The target is a T2SS/T4P/T4SS family ATPase from Pseudomonadota.

Target sequence: MGTMERILRLMADKKASDVYLSANAPAMIKINGQAVPINNQLLPADATRALLAEVLPAHRMEELDTSGELNMAYAIEGAGNFRFSAMRQRGSIAAVIRYIASEIPPLASLQVPMILADLIMEKRGLLLMVGSTGAGKSTTLASMMDHRNESTTGHILTIEDPVEFIFRNKKCVVNQREVG

Starting nanobody, numbered sequentially along the chain like the target: QVQLVESGGGSVQAGGSLRLSCAASGQTSSIKEFGWFRQAPGKEREGVAALSTKSGSTYYADSVKGRFTVSLDNAKNTVYLQMNSLKPEDTALYYCAALKFDPGGSLQAILYDYWGQGTQVTVSA

The two are predicted to dock like this:
Amino acid sequence: MGTMERILRLMADKKASDVYLSANAPAMIKINGQAVPINNQLLPADATRALLAEVLPAHRMEELDTSGELNMAYAIEGAGNFRFSAMRQRGSIAAVIRYIASEIPPLASLQVPMILADLIMEKRGLLLMVGSTGAGKSTTLASMMDHRNESTTGHILTIEDPVEFIFRNKKCVVNQREVG
Amino acid sequence: QVQLVESGGGSVQAGGSLRLSCAASGQTSSIKEFGWFRQAPGKEREGVAALSTKSGSTYYADSVKGRFTVSLDNAKNTVYLQMNSLKPEDTALYYCAALKFDPGGSLQAILYDYWGQGTQVTVSA
Repeated sequence: MGTMERILRLMADKKASDVYLSANAPAMIKINGQAVPINNQLLPADATRALLAEVLPAHRMEELDTSGELNMAYAIEGAGNFRFSAMRQRGSIAAVIRYIASEIPPLASLQVPMILADLIMEKRGLLLMVGSTGAGKSTTLASMMDHRNESTTGHILTIEDPVEFIFRNKKCVVNQREVG
Repeated sequence: QVQLVESGGGSVQAGGSLRLSCAASGQTSSIKEFGWFRQAPGKEREGVAALSTKSGSTYYADSVKGRFTVSLDNAKNTVYLQMNSLKPEDTALYYCAALKFDPGGSLQAILYDYWGQGTQVTVSA
């Protein structure tokens, strides 16, 4: 198991949202909104590219070298999905890896008003969810939509920035679009 | 599935020494790094020392480097923290912690998987 895969599995184990890799800084992992160094070792100037090359195909690494940008998905069976965003920055490669959890919590498992289960089932209307960053809005919305996904046939279309949960088609067909 | 029990805490005058012990039991083969942490009243928990079980490499916070030594007795599954030249600012509740992942020397509490209940160290002026 290479170093990059170990970092990805650490992200899944700790429910981390992001890992940041850049030259002359330690690898950083973001857990519960707090970014901390994985260890005290500074990454050498070429370490980020080497780490990406452990798991990404050679032709995508060549694209990164020539265009200076790379965005792609990567999956580990049983651990989840990851999105790699890399760019050339001041002569070195910097990268952000985002973890996308494989499971959406059931709406009933959240500590939210259960009227939300009824509201998401309405055939018409507008529902506005307002709150501060970190109030649990995205998780609540995902759980509400998955409740509908389980409960009735239909089509669910999302436009998200970014996609945080992957839906499975159940009774609905779910299409998720990420705004870049 | 891993239990950690600290011992060896107590009261000592500045300049003195103490040795903390942490006995690990359960699925101890899963442990890749041991860490010692401390928390003074009104302060955040901070990393003090760490030891990799594979390499034996040790890592220390700057505030304790040269004064504290972490070591491991594999036969007893016991990690030690030898604390010399103690200062009043070393007064804290000291925790033993264990990590299933080998990070290469982490003093970040949020990464650690298993924790003991802590042992009090009090250093008087």

All structures and binding effects described here are computed predictions, not measurements.

The complex between the target and the S106K, I110R, Y112M mutant is predicted to be far weaker than that of the starting design, the initial running best. In the binder's CDR3 loop, I110 lies against the target's I31 and V36, while S106 and Y112 only graze its I38 and K14. The mutant has no reliable modelled pose. A charged arginine plausibly suits the nonpolar patch poorly, but the three mutations cannot be judged separately.

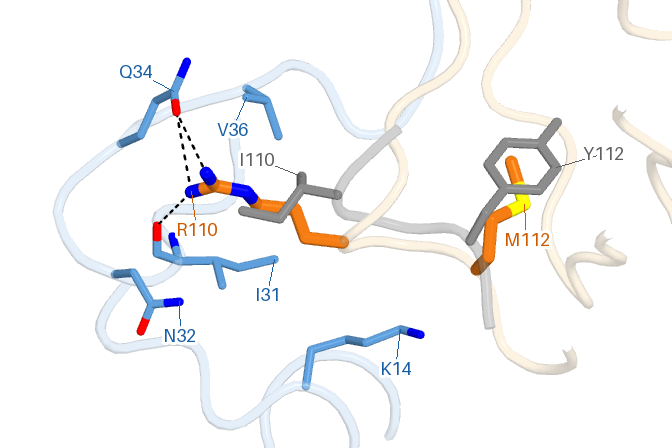
I110R and Y112M near target K14, I31 and V36, with old side chains in gray, new ones in orange and target residues in blue. Only one of the repeated predictions is pictured each time, with dashes for its possible hydrogen bonds; a bond that most other predictions lack is treated as absent in the text.

The binder is changed by G105S, and the predicted result is weaker binding. G105, in CDR3, brushes the target's loop residues N39 and N40. Serine keeps only the faint contact with N40, although the binder's Y59, in CDR2, now rests on that residue. These contacts hardly explain the loss; the loop may need a backbone shape that glycine adopts more easily.

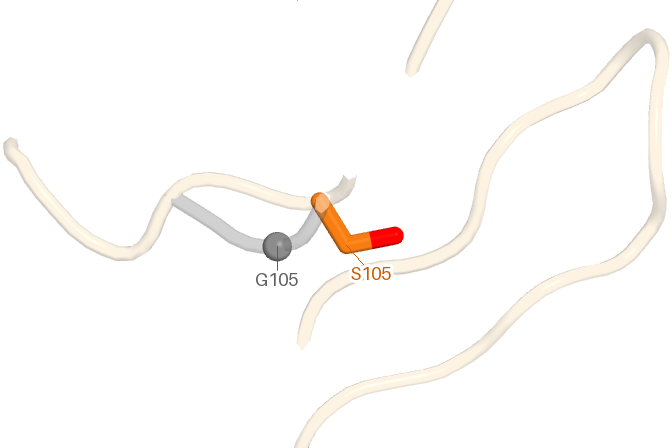
G105S, with no target residue close enough to be drawn.

Were the binder to take on G105N, Q108D and I110Y, the expected result would be a large loss of binding. No dependable pose emerges. The mutations remove the glycine again, put a short, charged side chain where Q108 lies along the target's V36 and P37, and place a bulky ring where I110 meets its I31 and V36. Any of these could be responsible.

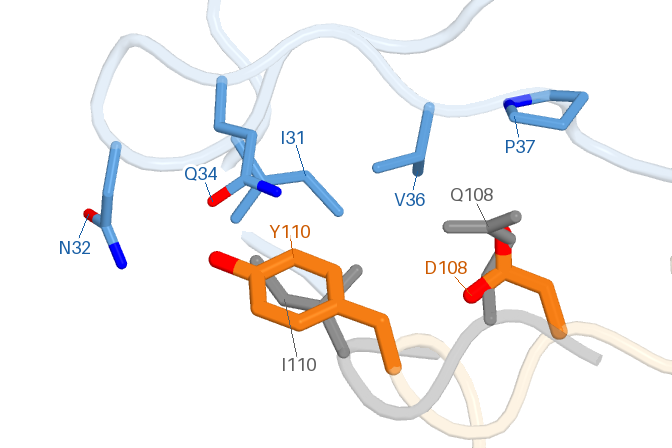
I110Y and Q108D beside target I31, V36 and P37.

All told, the F101W, S106M, Q108L mutant is predicted to bind the target much more weakly. In the running best, F101 of CDR3 rests on R6 and L10 of a target helix, S106 skims target I38, and Q108 covers target V36 and P37. The replacements are larger or more hydrophobic, yet the complex cannot be modelled with confidence. Added nonpolar surface presumably helps only where its shape fits.

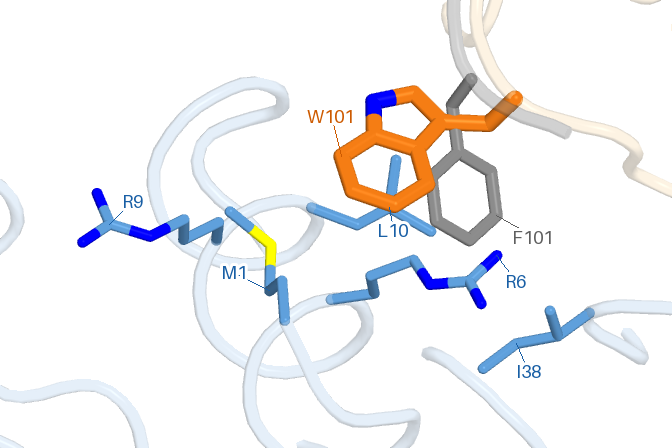
F101W near target R6, R9 and L10.

If the binder takes on F34Y, its engagement with the target will likely be preserved. Neither ring makes a lasting contact with the target from this CDR1 position, so the added hydroxyl seems to have nothing to offer the interface. The starting design remains the running best.

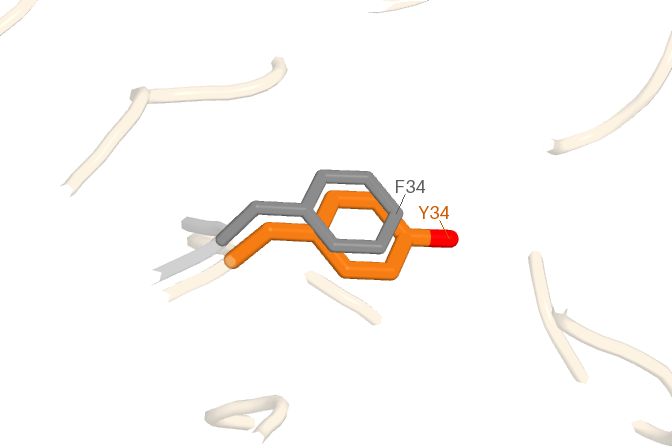
F34Y, with no target residue near enough to appear.

Predicted affinity for the F101N, L111I, Y112L mutant goes down steeply, and its placement on the target is uncertain. Asparagine removes the ring that covers target R6 and L10. The binder's L111 ordinarily leans on target I38 and hydrogen-bonds through its backbone to target K14, an arrangement that isoleucine's branching near the backbone might disturb. Y112 has only a marginal contact to lose, but no single mutation can be blamed.

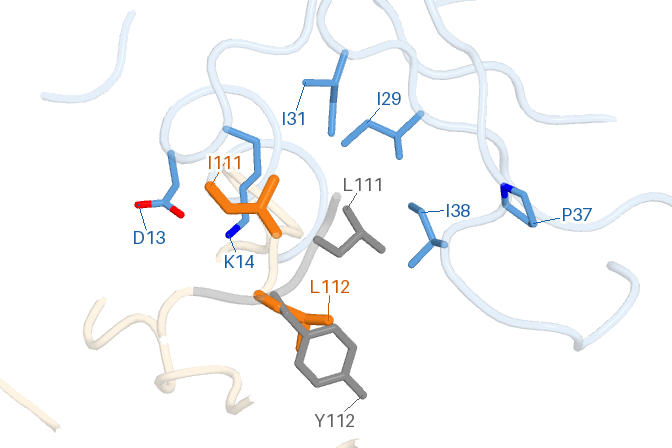
L111I and Y112L laid onto the earlier design's pose, near target K14, I31 and I38.

The complex between the target and the L99F, S106T, A109P mutant is predicted to be tighter than that of the running best. All three sites are in CDR3. L99 has no stable contact, whereas F99 reaches the target's L10. T106 hydrogen-bonds to the backbone of target I38, a residue that S106 only grazes. Position 109 stays clear of the target, though proline may stiffen the loop.

The binder's F101 also shifts along the target helix, leaving R6 and meeting R9 and D13 while keeping L10. Fuller cover of L10 and the new hydrogen bond are both reasonable sources of the gain, though neither is isolated. This mutant becomes the running best, and all three mutations are carried forward.

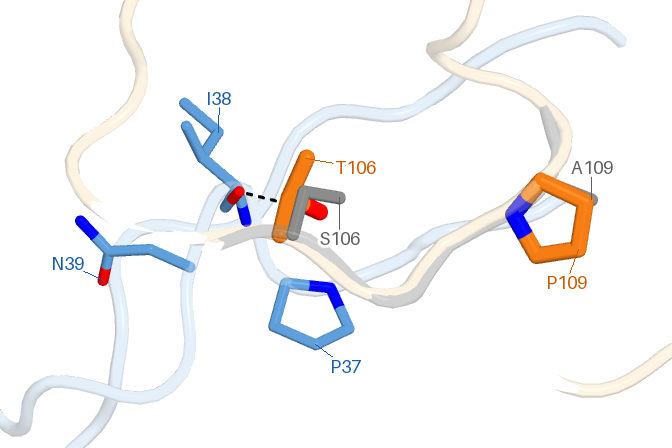
S106T and A109P beside target P37, I38 and N39.

The binder is next changed by F101M, T106S and Y112F, which impairs predicted binding. The contacts look the same: M101 lies on target R9, L10 and D13, S106 keeps the hydrogen bond to the target's I38 backbone, and F112 still only brushes target K14. That bond therefore does not require threonine. A flexible methionine may cover the helix less well than a flat ring, but the contacts leave the cause open.

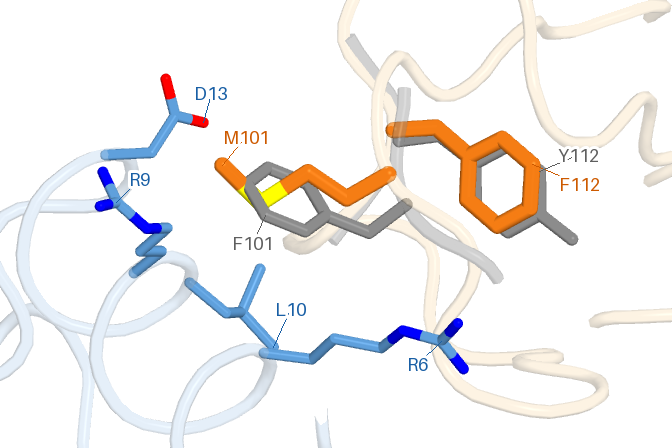
F101M and Y112F, with target R6, R9, L10 and D13.

Were the binder to take on L111Y, the computed result would be a severe loss of binding. Leucine here combines side-chain packing on target I38 with a backbone hydrogen bond to target K14, and this one mutation leaves no credible pose. Tyrosine is probably too long, or too polar at its tip, for the largely aliphatic surroundings.

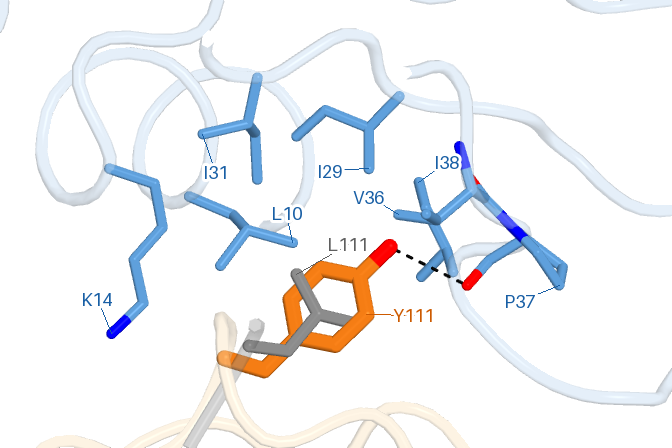
L111Y among target L10, K14, I29, I31 and I38.

All told, the Q108I mutant is expected to bind the target far more weakly. Isoleucine touches the same target residues as glutamine, V36 and P37, but the binder's nearby I110 loses its hold on V36. The rigid, branched side chain may displace this part of CDR3, where the slimmer glutamine can lie along the target strand. A nonpolar surface does not always favor the more hydrophobic partner.

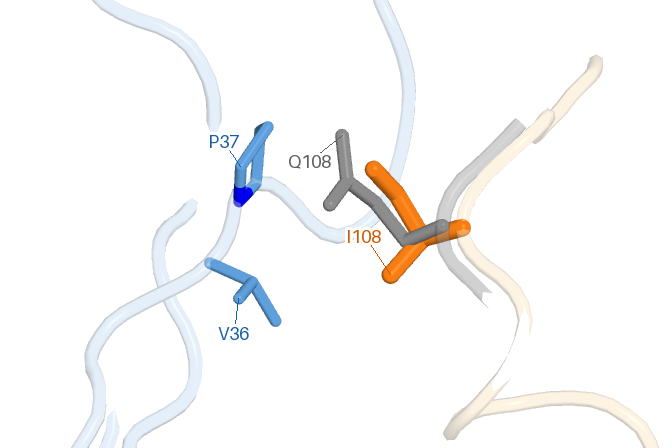
Q108I against target V36 and P37.

If the binder takes on G104A, T106R and D113F, its engagement with the target will likely be badly impaired. The mutant yields no trustworthy pose. Phenylalanine cannot replace the salt bridge from D113 to target K14, even though it removes a negative charge close to target D13. Arginine takes away the hydroxyl at 106, beside the target's I38 backbone, and alanine restricts a glycine that skirts target N39 and Q41. Their individual shares are unknown.

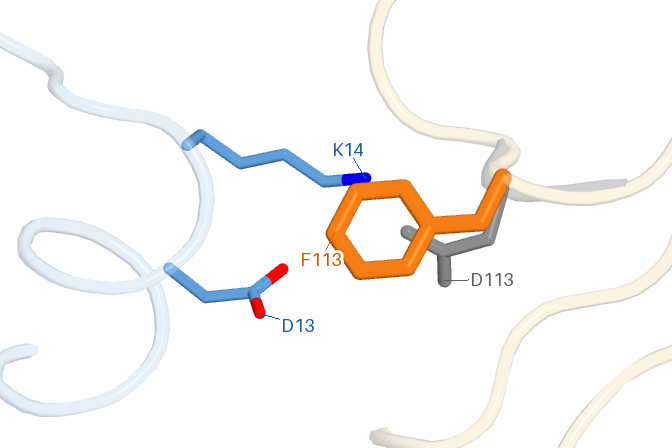
D113F laid onto the earlier design's pose, near target D13 and K14.

Predicted affinity for the P103V mutant goes up. In the running best, P103 of CDR3 makes a backbone hydrogen bond to target N39 but no longer packs against target I38, as it does in the starting design. Valine keeps the bond and restores the packing, and the binder's Y59 settles against target N40. The compact, branched side chain appears to suit I38, and release from the proline ring may let the loop adjust. P103V is carried forward in the new running best.

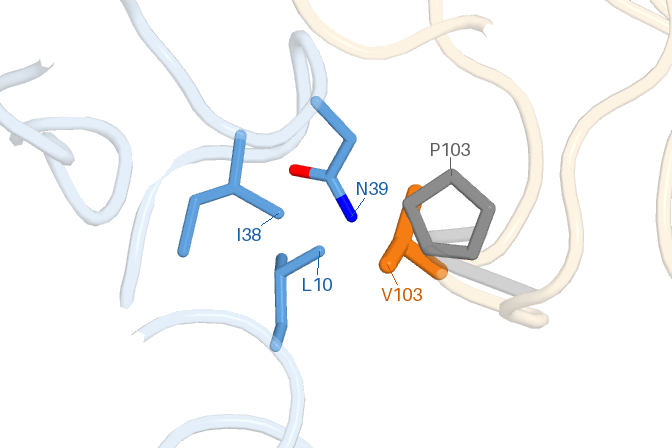
P103V with target L10, I38 and N39.

The complex between the target and the binder's I31T mutant is predicted to be about as tight as that of the running best. This CDR1 position has no persistent contact with the target as either isoleucine or threonine, which probably explains why added polarity matters so little. The mutation is not kept.

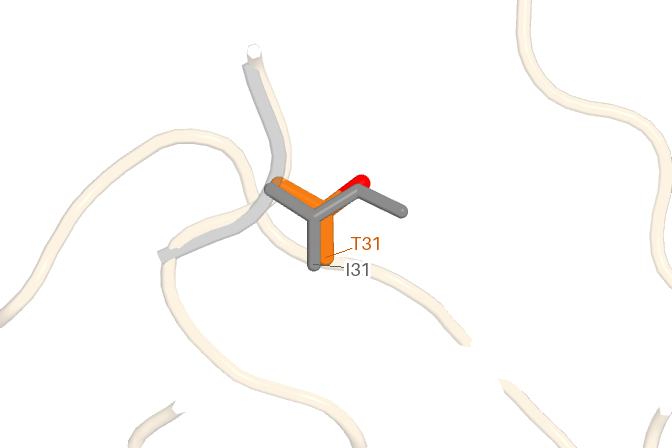
The binder's I31T, with no target residue within drawing distance.

The binder is changed by F99Y, I110L and L111D, and a drastic fall in predicted binding follows. No convincing pose remains. The first two mutations modestly alter the side chains on target L10 and on target I31 and V36. The third puts a carboxylate where leucine meets target I38. Burying that charge is the likeliest problem, even with target K14 nearby, although this is an inference from a combined change.

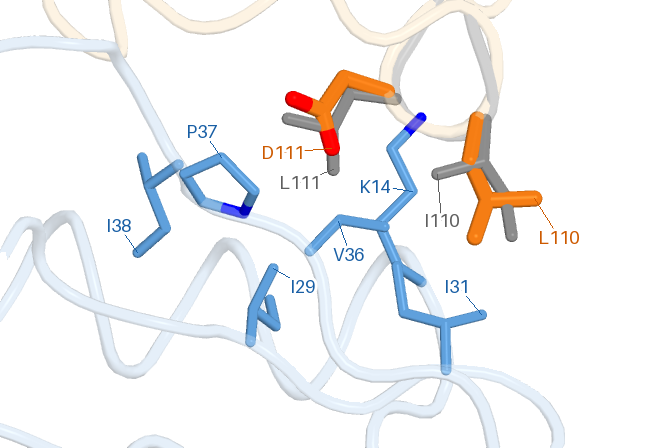
L111D and I110L laid onto the earlier design's pose, near target K14, I31, V36 and I38.

Were the binder to take on F99G, F101Y and D102L, the result would be a predicted loss of binding. There are new contacts: Y101 keeps the ring's packing and adds a hydrogen bond to target D13, L102 rests on target R6 where aspartate only grazes it, and L111 reaches target L10. However, G99 gives up L10, I110 leaves target V36, and L111 loses its backbone bond to target K14. The additions apparently fail to repay these losses, which says little about tyrosine at 101 alone.

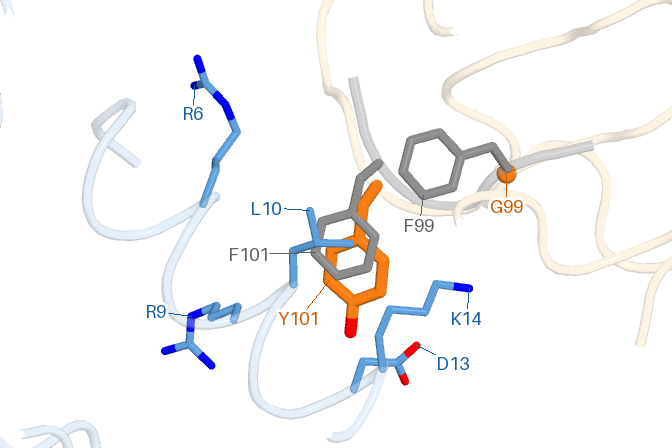
F101Y and F99G along target R6, R9, L10, D13 and K14.

All told, the S30I mutant is predicted to bind the target about as well as the running best. Neither serine nor isoleucine engages the target steadily from this CDR1 site, so the extra hydrophobic surface seems to go unused. The running best stands.

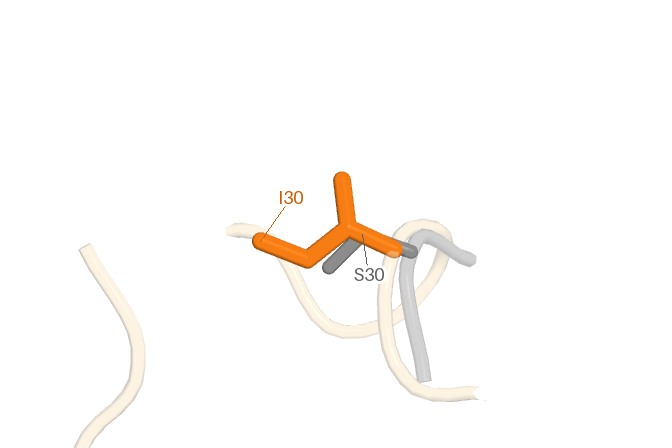
S30I, with no target residue close enough to show.

If the binder takes on F101L, L111F and D113S, its engagement with the target will likely be greatly impaired. F111 keeps the backbone bond to target K14 and spreads across target L10, K14, I29, I31 and I38. Yet L101 no longer reaches target R9, and S113 cannot form the salt bridge to K14. The binder also loses F99 packing on target L10, I110 packing on target V36, and a salt bridge from K100 to target D13. The large ring may gain its contacts by pushing its neighbors away, though the other mutations could contribute as much.

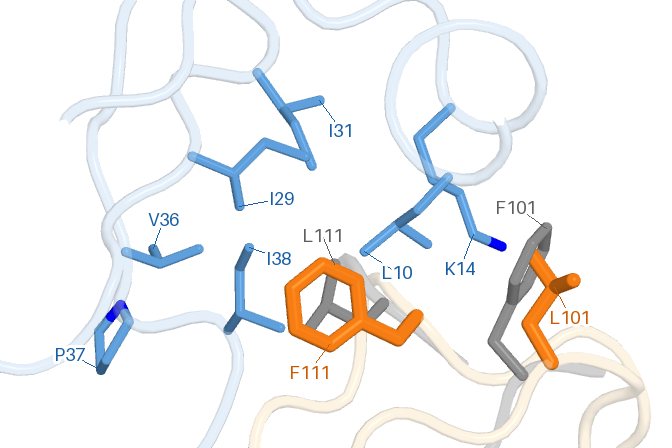
L111F and F101L, with target L10, K14, I29, I31 and I38.

Predicted affinity for the Y59T, D102R, L111Y mutant goes down sharply, leaving no well-defined pose. Threonine is probably too short to reproduce the packing and hydrogen bond of Y59 with target N40, and R102 brings a positive charge near target R6. L111Y alone is already highly damaging in an earlier running best, so it could account for this result without the other two.

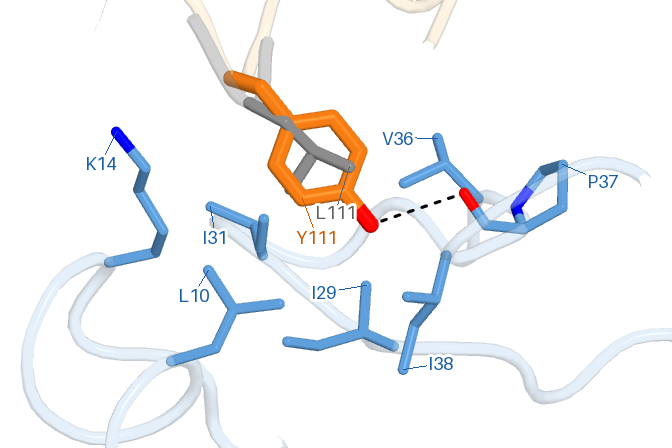
L111Y surrounded by target L10, K14, I29, I31, V36 and I38.

The best design overall carries L99F, P103V, S106T and A109P. It has a confidently modelled interface and is predicted to bind far better than the starting nanobody.

Final sequence: QVQLVESGGGSVQAGGSLRLSCAASGQTSSIKEFGWFRQAPGKEREGVAALSTKSGSTYYADSVKGRFTVSLDNAKNTVYLQMNSLKPEDTALYYCAAFKFDVGGTLQPILYDYWGQGTQVTVSA

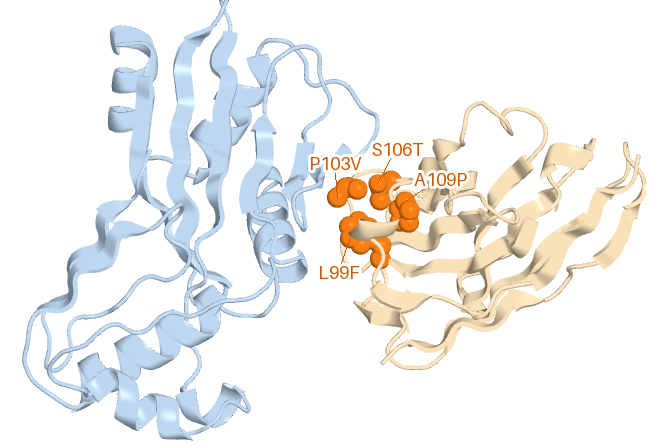
The whole final complex, with the target in pale blue, the binder in pale orange and the side chains that differ from the start as orange spheres.

The predictions favor a binder whose CDR3 spans the target's helix and the neighboring strands and loop. On the helix, they favor aromatic rings at binder positions 99 and 101, both on target L10, flanked by salt bridges from binder K100 to target D13 and from binder D113 to target K14. Along the strands, they favor glutamine at 108 on target V36 and P37, isoleucine at 110 on target I31 and V36, and leucine at 111, which meets target I38 and bonds through its backbone to K14. At the target's I38 to N40 loop, the preferred binder has valine at 103 for packing and a backbone bond, a small hydroxyl-bearing residue at 106, and Y59 against N40. It also keeps glycine at 105 and proline at 109, the latter never tested alone.

The clearest things to avoid are tyrosine at 111, isoleucine at 108 and serine at 105. Combined mutations also caution against charges at 110 or 111, and against giving up the ring at 101 or the aspartate at 113. The CDR1 mutations at 30, 31 and 34 make little predicted difference. Above all, the predictions favor side chains that add contact while leaving their neighbors seated, since every mutant that lifts binder I110 off target V36 fares worse, whatever it gains elsewhere.